Researcher: Which surface of the target does this minibinder cover?

Modeller: It covers a sheet of strands on a vertebrate alpha-amylase domain, where exposed hydrophobic side chains are bordered by charged and polar ones. Every structure and outcome here is computed, and none is a laboratory measurement.

Researcher: The target sequence is: MVSLFQTGDNGSNQVAFGRGNRGFIIINNDDWALSSTLQTGLPAGTYCDVISGDKVNGNCTGLKVNVGSDGKAHFCISNSAEDPFIAIHADSKL

The starting binder, with 65 residues and three helices, is: PSKKDIERRKRILKRLEAAAEELSKNGDSSSDAIELLEMAIKMFKVLEENPNMSLSDAKKIVMNQ

Predicted complex (target, then binder):
């Protein structure tokens, strides 16, 4: 059970994949910023990105990702970011 | 792929490896996050070995293992 993802030619080297309803990772491998809404396969809620921070006392010290009731979330990742990827999972959910 | 593309792939691979290593050191880090990072690392290594392969094809190889 694996969530689908967005990849492309023609200047879209953005890769995402999921692991069932447990986790999702997205990587911006392009020369421009990623700004995309993707199906994550995750339950609705707010998730802490584990790359930029942690979940501490019910809050995220880094980036937050909002997954809607449809399982979709919007991701913004600069191509100049030191770590141009975001990873969320069931245990990083607020 | 361009020289920039190859350099970008190598940079991202190094950062993915560093992130996986850091999460592994924490002892209570989620195995789900580490698995996601290791799949991404595997994909970028396939691309390193096969520079002309599409990202989509490289991902399919990793996802089917």

In the binder's first helix, Arg11 hydrogen-bonds to the backbone of target Ala81 and Glu82. What does Arg11Lys do?

Modeller: Predicted affinity holds steady. Lysine loses both bonds and only grazes Glu82, so they seem dispensable. The template, meaning the best design so far, changes only when a mutant beats it.

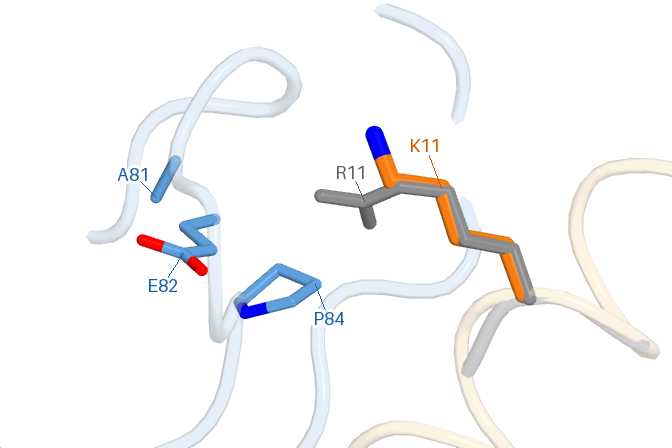
Arg11Lys beside target Ala81 and Glu82, with the old side chain gray, the new one orange and target residues blue. Throughout, dashed lines are the polar contacts of just the one model drawn; a bond that most other predictions lack is treated as absent in the text.

Researcher: Binder Arg15 forms salt bridges with target Glu82 and Asp83 and rests against Phe85. How does Arg15Asn fare?

Modeller: It is predicted to bind worse. Asparagine keeps the Phe85 contact and bonds to the Glu82 backbone, but a neutral side chain cannot replace the salt bridges, which probably explains the drop.

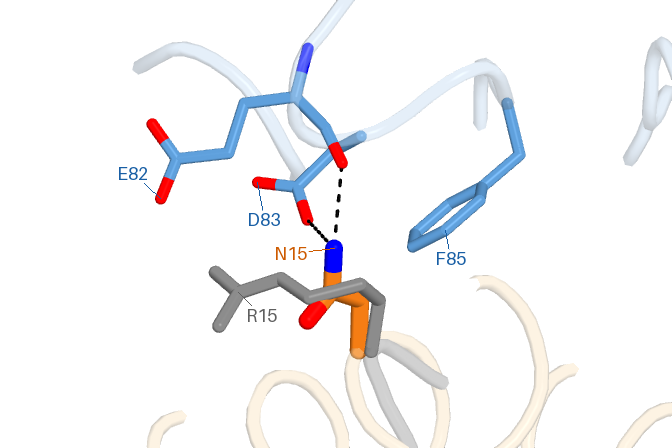
Arg15Asn with target Glu82, Asp83 and Phe85.

Researcher: What about Asn52Asp, in a binder loop with no steady target contact?

Modeller: The mutant comes out level. Aspartate also stays clear of the target, so its charge probably matters little here.

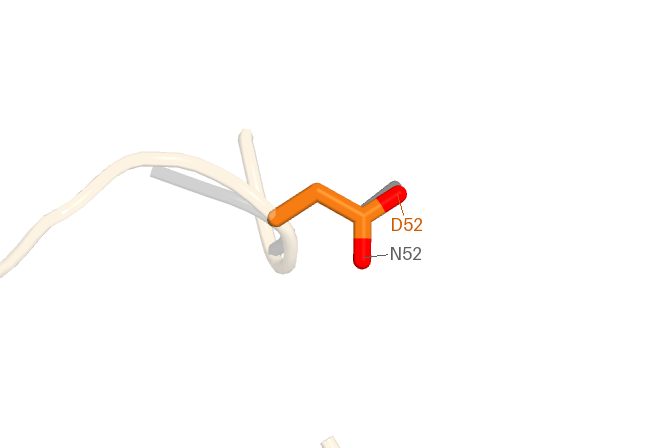
Asn52Asp, with no target residue close enough to draw.

Researcher: Leu36, in the binder's second helix, sits against target Phe17, Gly23, Phe24 and Ile25. What happens with Leu36Tyr?

Modeller: Predicted affinity decreases. Tyrosine hydrogen-bonds to the backbone of target Arg19 and Gly23 but leaves Phe17 and Phe24. The new bonds apparently cannot make up for leucine's hydrophobic fit.

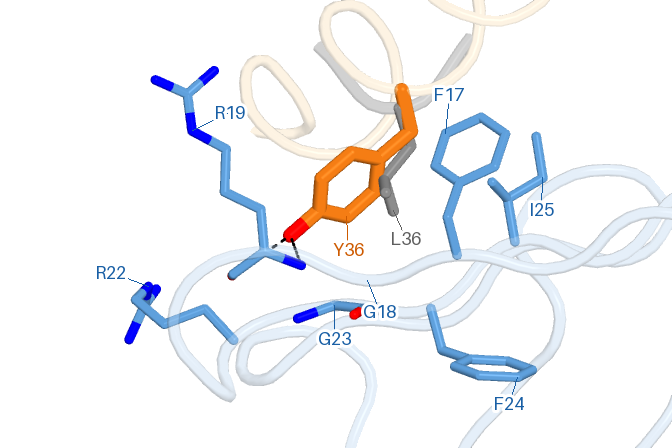
Leu36Tyr among target Phe17, Arg19, Gly23, Phe24 and Ile25.

Researcher: And Arg15Tyr, replacing the arginine that pairs with target Glu82 and Asp83?

Modeller: That comes out far behind in the prediction. The ring lies against target Pro84 and Phe85, with no contact to either acid. As with asparagine, losing the positive charge is the likely cost.

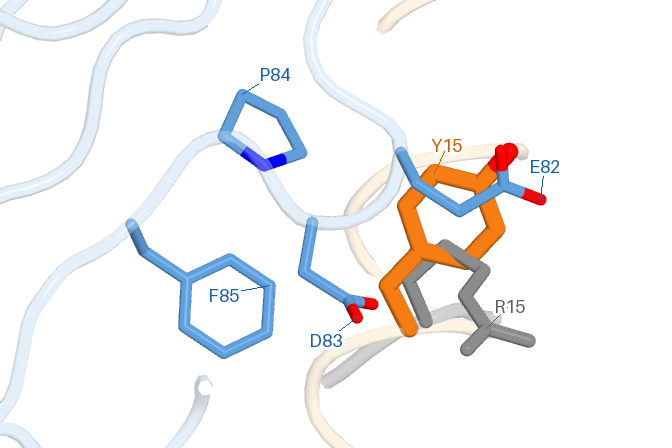
Arg15Tyr near target Glu82, Asp83, Pro84 and Phe85.

Researcher: Leu36Phe puts a plain ring where leucine meets target Phe17 and its neighbours. How does it compare?

Modeller: It is predicted to bind worse than the template. Phenylalanine touches target Gly18, Arg19, Gly23 and Ile25 but, like tyrosine, loses Phe17 and Phe24. That suggests the ring's shape is a problem even without a hydroxyl.

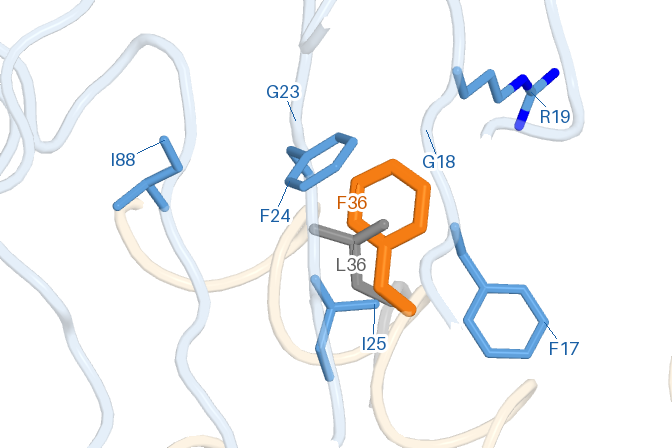
Leu36Phe among target Phe17, Gly18, Arg19, Gly23 and Ile25.

Researcher: Binder Met39, in the second helix, leans on target Phe17. What does Met39Gln change?

Modeller: Predicted binding is about the same. Glutamine still reaches Phe17, so a polar side chain of similar length seems adequate.

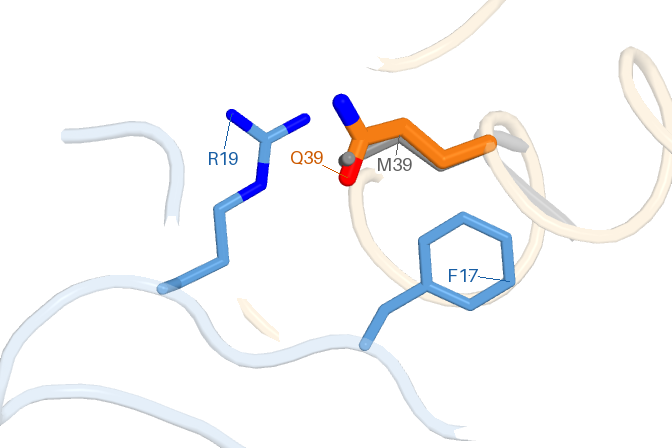
Met39Gln beside target Phe17 and Arg19.

Researcher: On the same helix, Glu35 makes a salt bridge with target Arg19. What about Glu35Phe?

Modeller: Predicted affinity increases, and this mutant becomes the template. The salt bridge is gone, but the ring lies against Arg19. Aromatic rings can pair well with arginine's flat, charged end, which may be the advantage here.

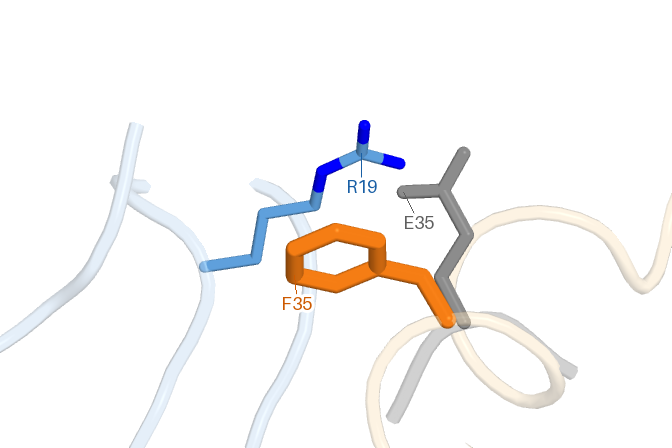
Glu35Phe beside target Arg19.

Researcher: Binder Arg8, in the first helix, bonds to the backbone of target Asn29 and touches Asp30. How does Arg8Phe do?

Modeller: It ties with the new template in the prediction. Phenylalanine keeps only a contact with Asn29. Gains elsewhere, including a hydrogen bond from binder Ser56 to target Asp9, may offset the loss.

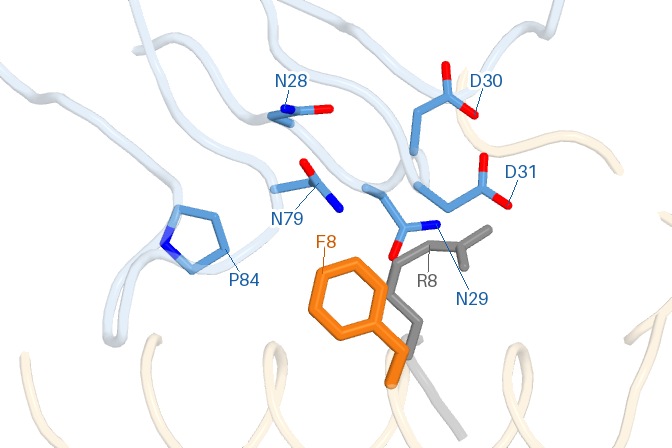
Arg8Phe near target Asn29, Asp30 and Asp31.

Researcher: Leu37, in the binder's second helix, contacts target Ile25, Ile51 and Phe85. What follows from Leu37Tyr?

Modeller: There is no clear change in predicted affinity. Tyrosine trades those partners for target Ala87, suggesting that leucine's contacts here are not essential.

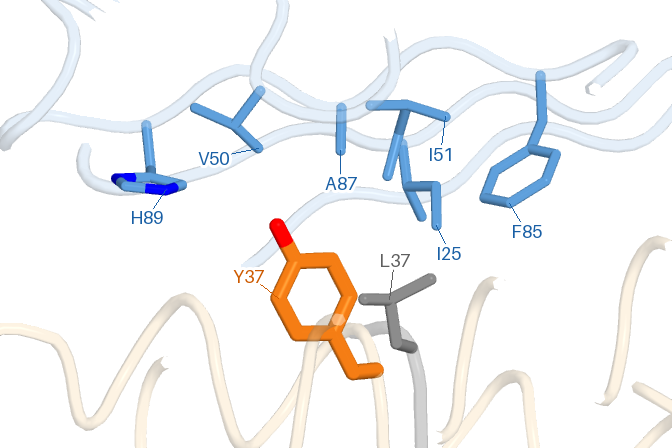
Leu37Tyr with target Ile25, Ile51, Phe85 and Ala87.

Researcher: With Phe35 in the binder, its Leu36 touches target Gly18 as well as Phe17, Gly23, Phe24 and Ile25. What does Leu36Phe do in this setting?

Modeller: Predicted affinity decreases sharply. The ring again gains target Arg19 and loses Phe17 and Phe24, consistent with a poor fit. The contacts do not explain why the penalty is larger now.

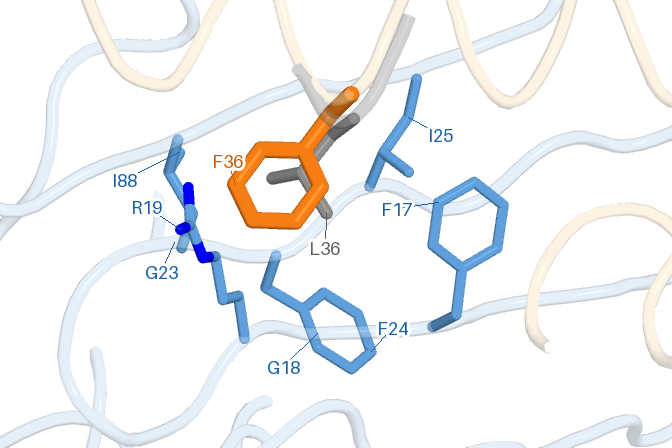
Leu36Phe with target Phe17, Arg19, Phe24 and Ile25.

Researcher: Binder Ala19, in the first helix, touches target Phe85. And Ala19His?

Modeller: It comes out ahead in the prediction and joins Phe35 in the template. Histidine keeps Phe85, reaches target Ile51 and hydrogen-bonds to Asp83. A ring with polar nitrogens plausibly suits this border between hydrophobic and acidic surface.

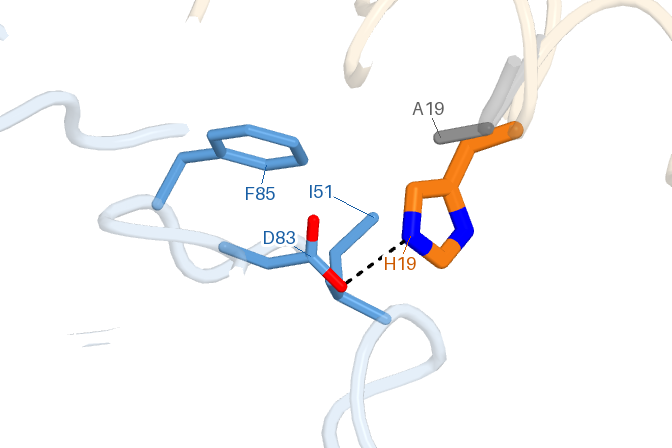
Ala19His with target Ile51, Asp83 and Phe85.

Researcher: Ala33, early in the binder's second helix, just brushes target Val50 and His89. How about Ala33Pro?

Modeller: The prediction hardly moves. Proline settles against His89, while binder Ser30 switches its hydrogen bond from there to target Asp91. Helices often accept proline near their start, which may explain the tolerance.

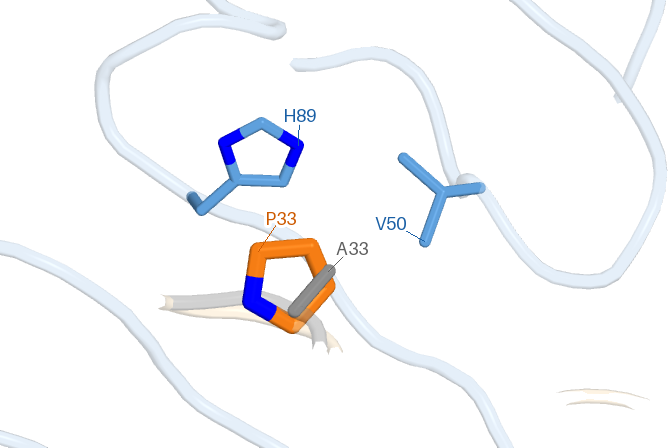
Ala33Pro beside target Val50 and His89.

Researcher: Binder Ile12, in the first helix, lies against target Asn29, Pro84 and Phe85. What does Ile12Lys give?

Modeller: It is predicted to bind about as well. Lysine hydrogen-bonds to Asn29 and still meets Pro84 and Phe85, its long hydrocarbon stem presumably standing in for isoleucine.

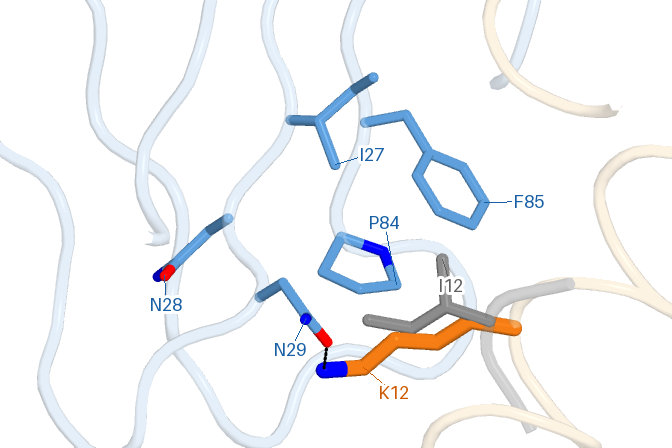
Ile12Lys with target Asn29, Pro84 and Phe85.

Researcher: Ala33Gly removes the binder methyl group near target Val50 and His89. Does that matter?

Modeller: Predicted affinity is essentially unchanged. Glycine only skims His89, and alanine probably has little contact to lose.

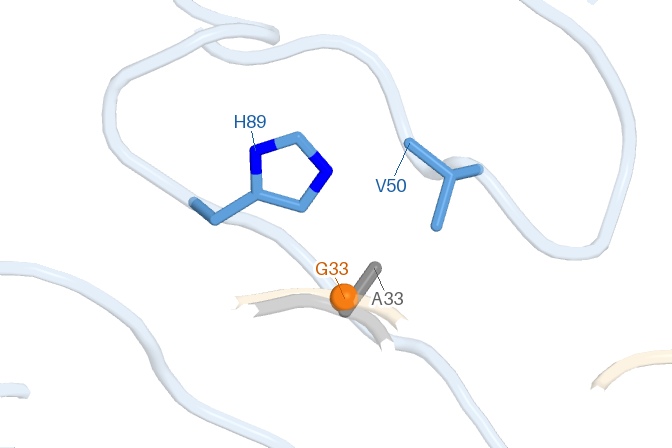
Ala33Gly near target Val50 and His89.

Researcher: Lys59, in the binder's third helix, touches target Gln6 and Phe17 and bonds to the Ala16 backbone. What about Lys59Ile?

Modeller: The two come out even in the prediction. Isoleucine retains only Phe17. New contacts from binder Phe35 and Met39 to target Val2 may compensate.

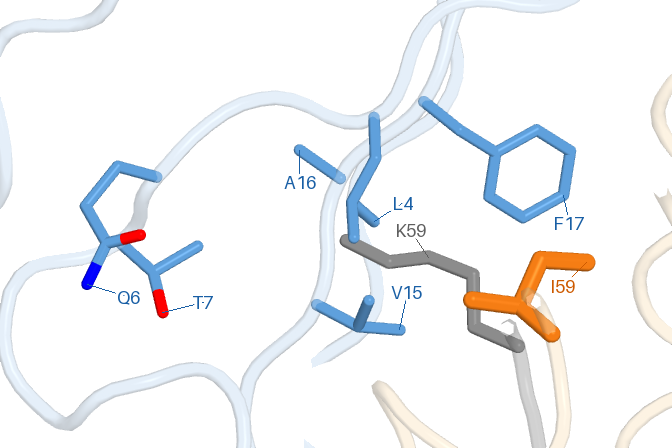
Lys59Ile with target Gln6, Ala16 and Phe17.

Researcher: In this template, binder Leu37 only grazes target Ile25, Ile51 and Phe85. How does Leu37Ala fare?

Modeller: Predicted binding stays similar, so the template stands. Alanine has no steady target contact, which, together with the tyrosine swap, suggests that this position contributes little.

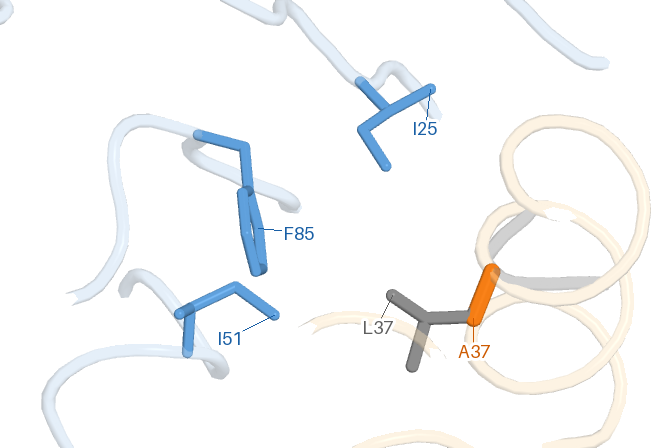
Leu37Ala near target Ile25, Ile51 and Phe85.

Researcher: Which design is best overall?

Modeller: The one carrying Glu35Phe and Ala19His. It is predicted to bind far better than the start, and its interface is modelled with confidence. Its sequence is: PSKKDIERRKRILKRLEAHAEELSKNGDSSSDAIFLLEMAIKMFKVLEENPNMSLSDAKKIVMNQ

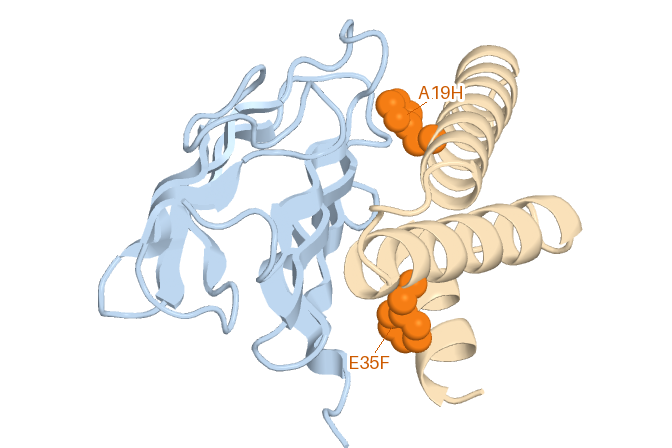
The whole final complex, with the target pale blue, the binder pale orange, and the Ala19His and Glu35Phe side chains as orange spheres.

Researcher: What does this target want from a binder?

Modeller: The predictions favor arginine at binder position 15, facing target Glu82 and Asp83, and leucine at 36, fitted against target Phe17 and Phe24. They also favor histidine at 19, spanning target Ile51, Asp83 and Phe85, and phenylalanine over glutamate at 35, against target Arg19.

Binder positions 8, 11, 12, 33, 37, 39, 52 and 59 tolerate the swaps tried, without a clear gain. Binder Asp32, Phe44 and Leu55 also contact the target, but no swap tests their importance. The changes to avoid, according to the predictions, are removing the positive charge at 15 and placing a bulky aromatic ring at 36, even when the replacement brings new hydrogen bonds.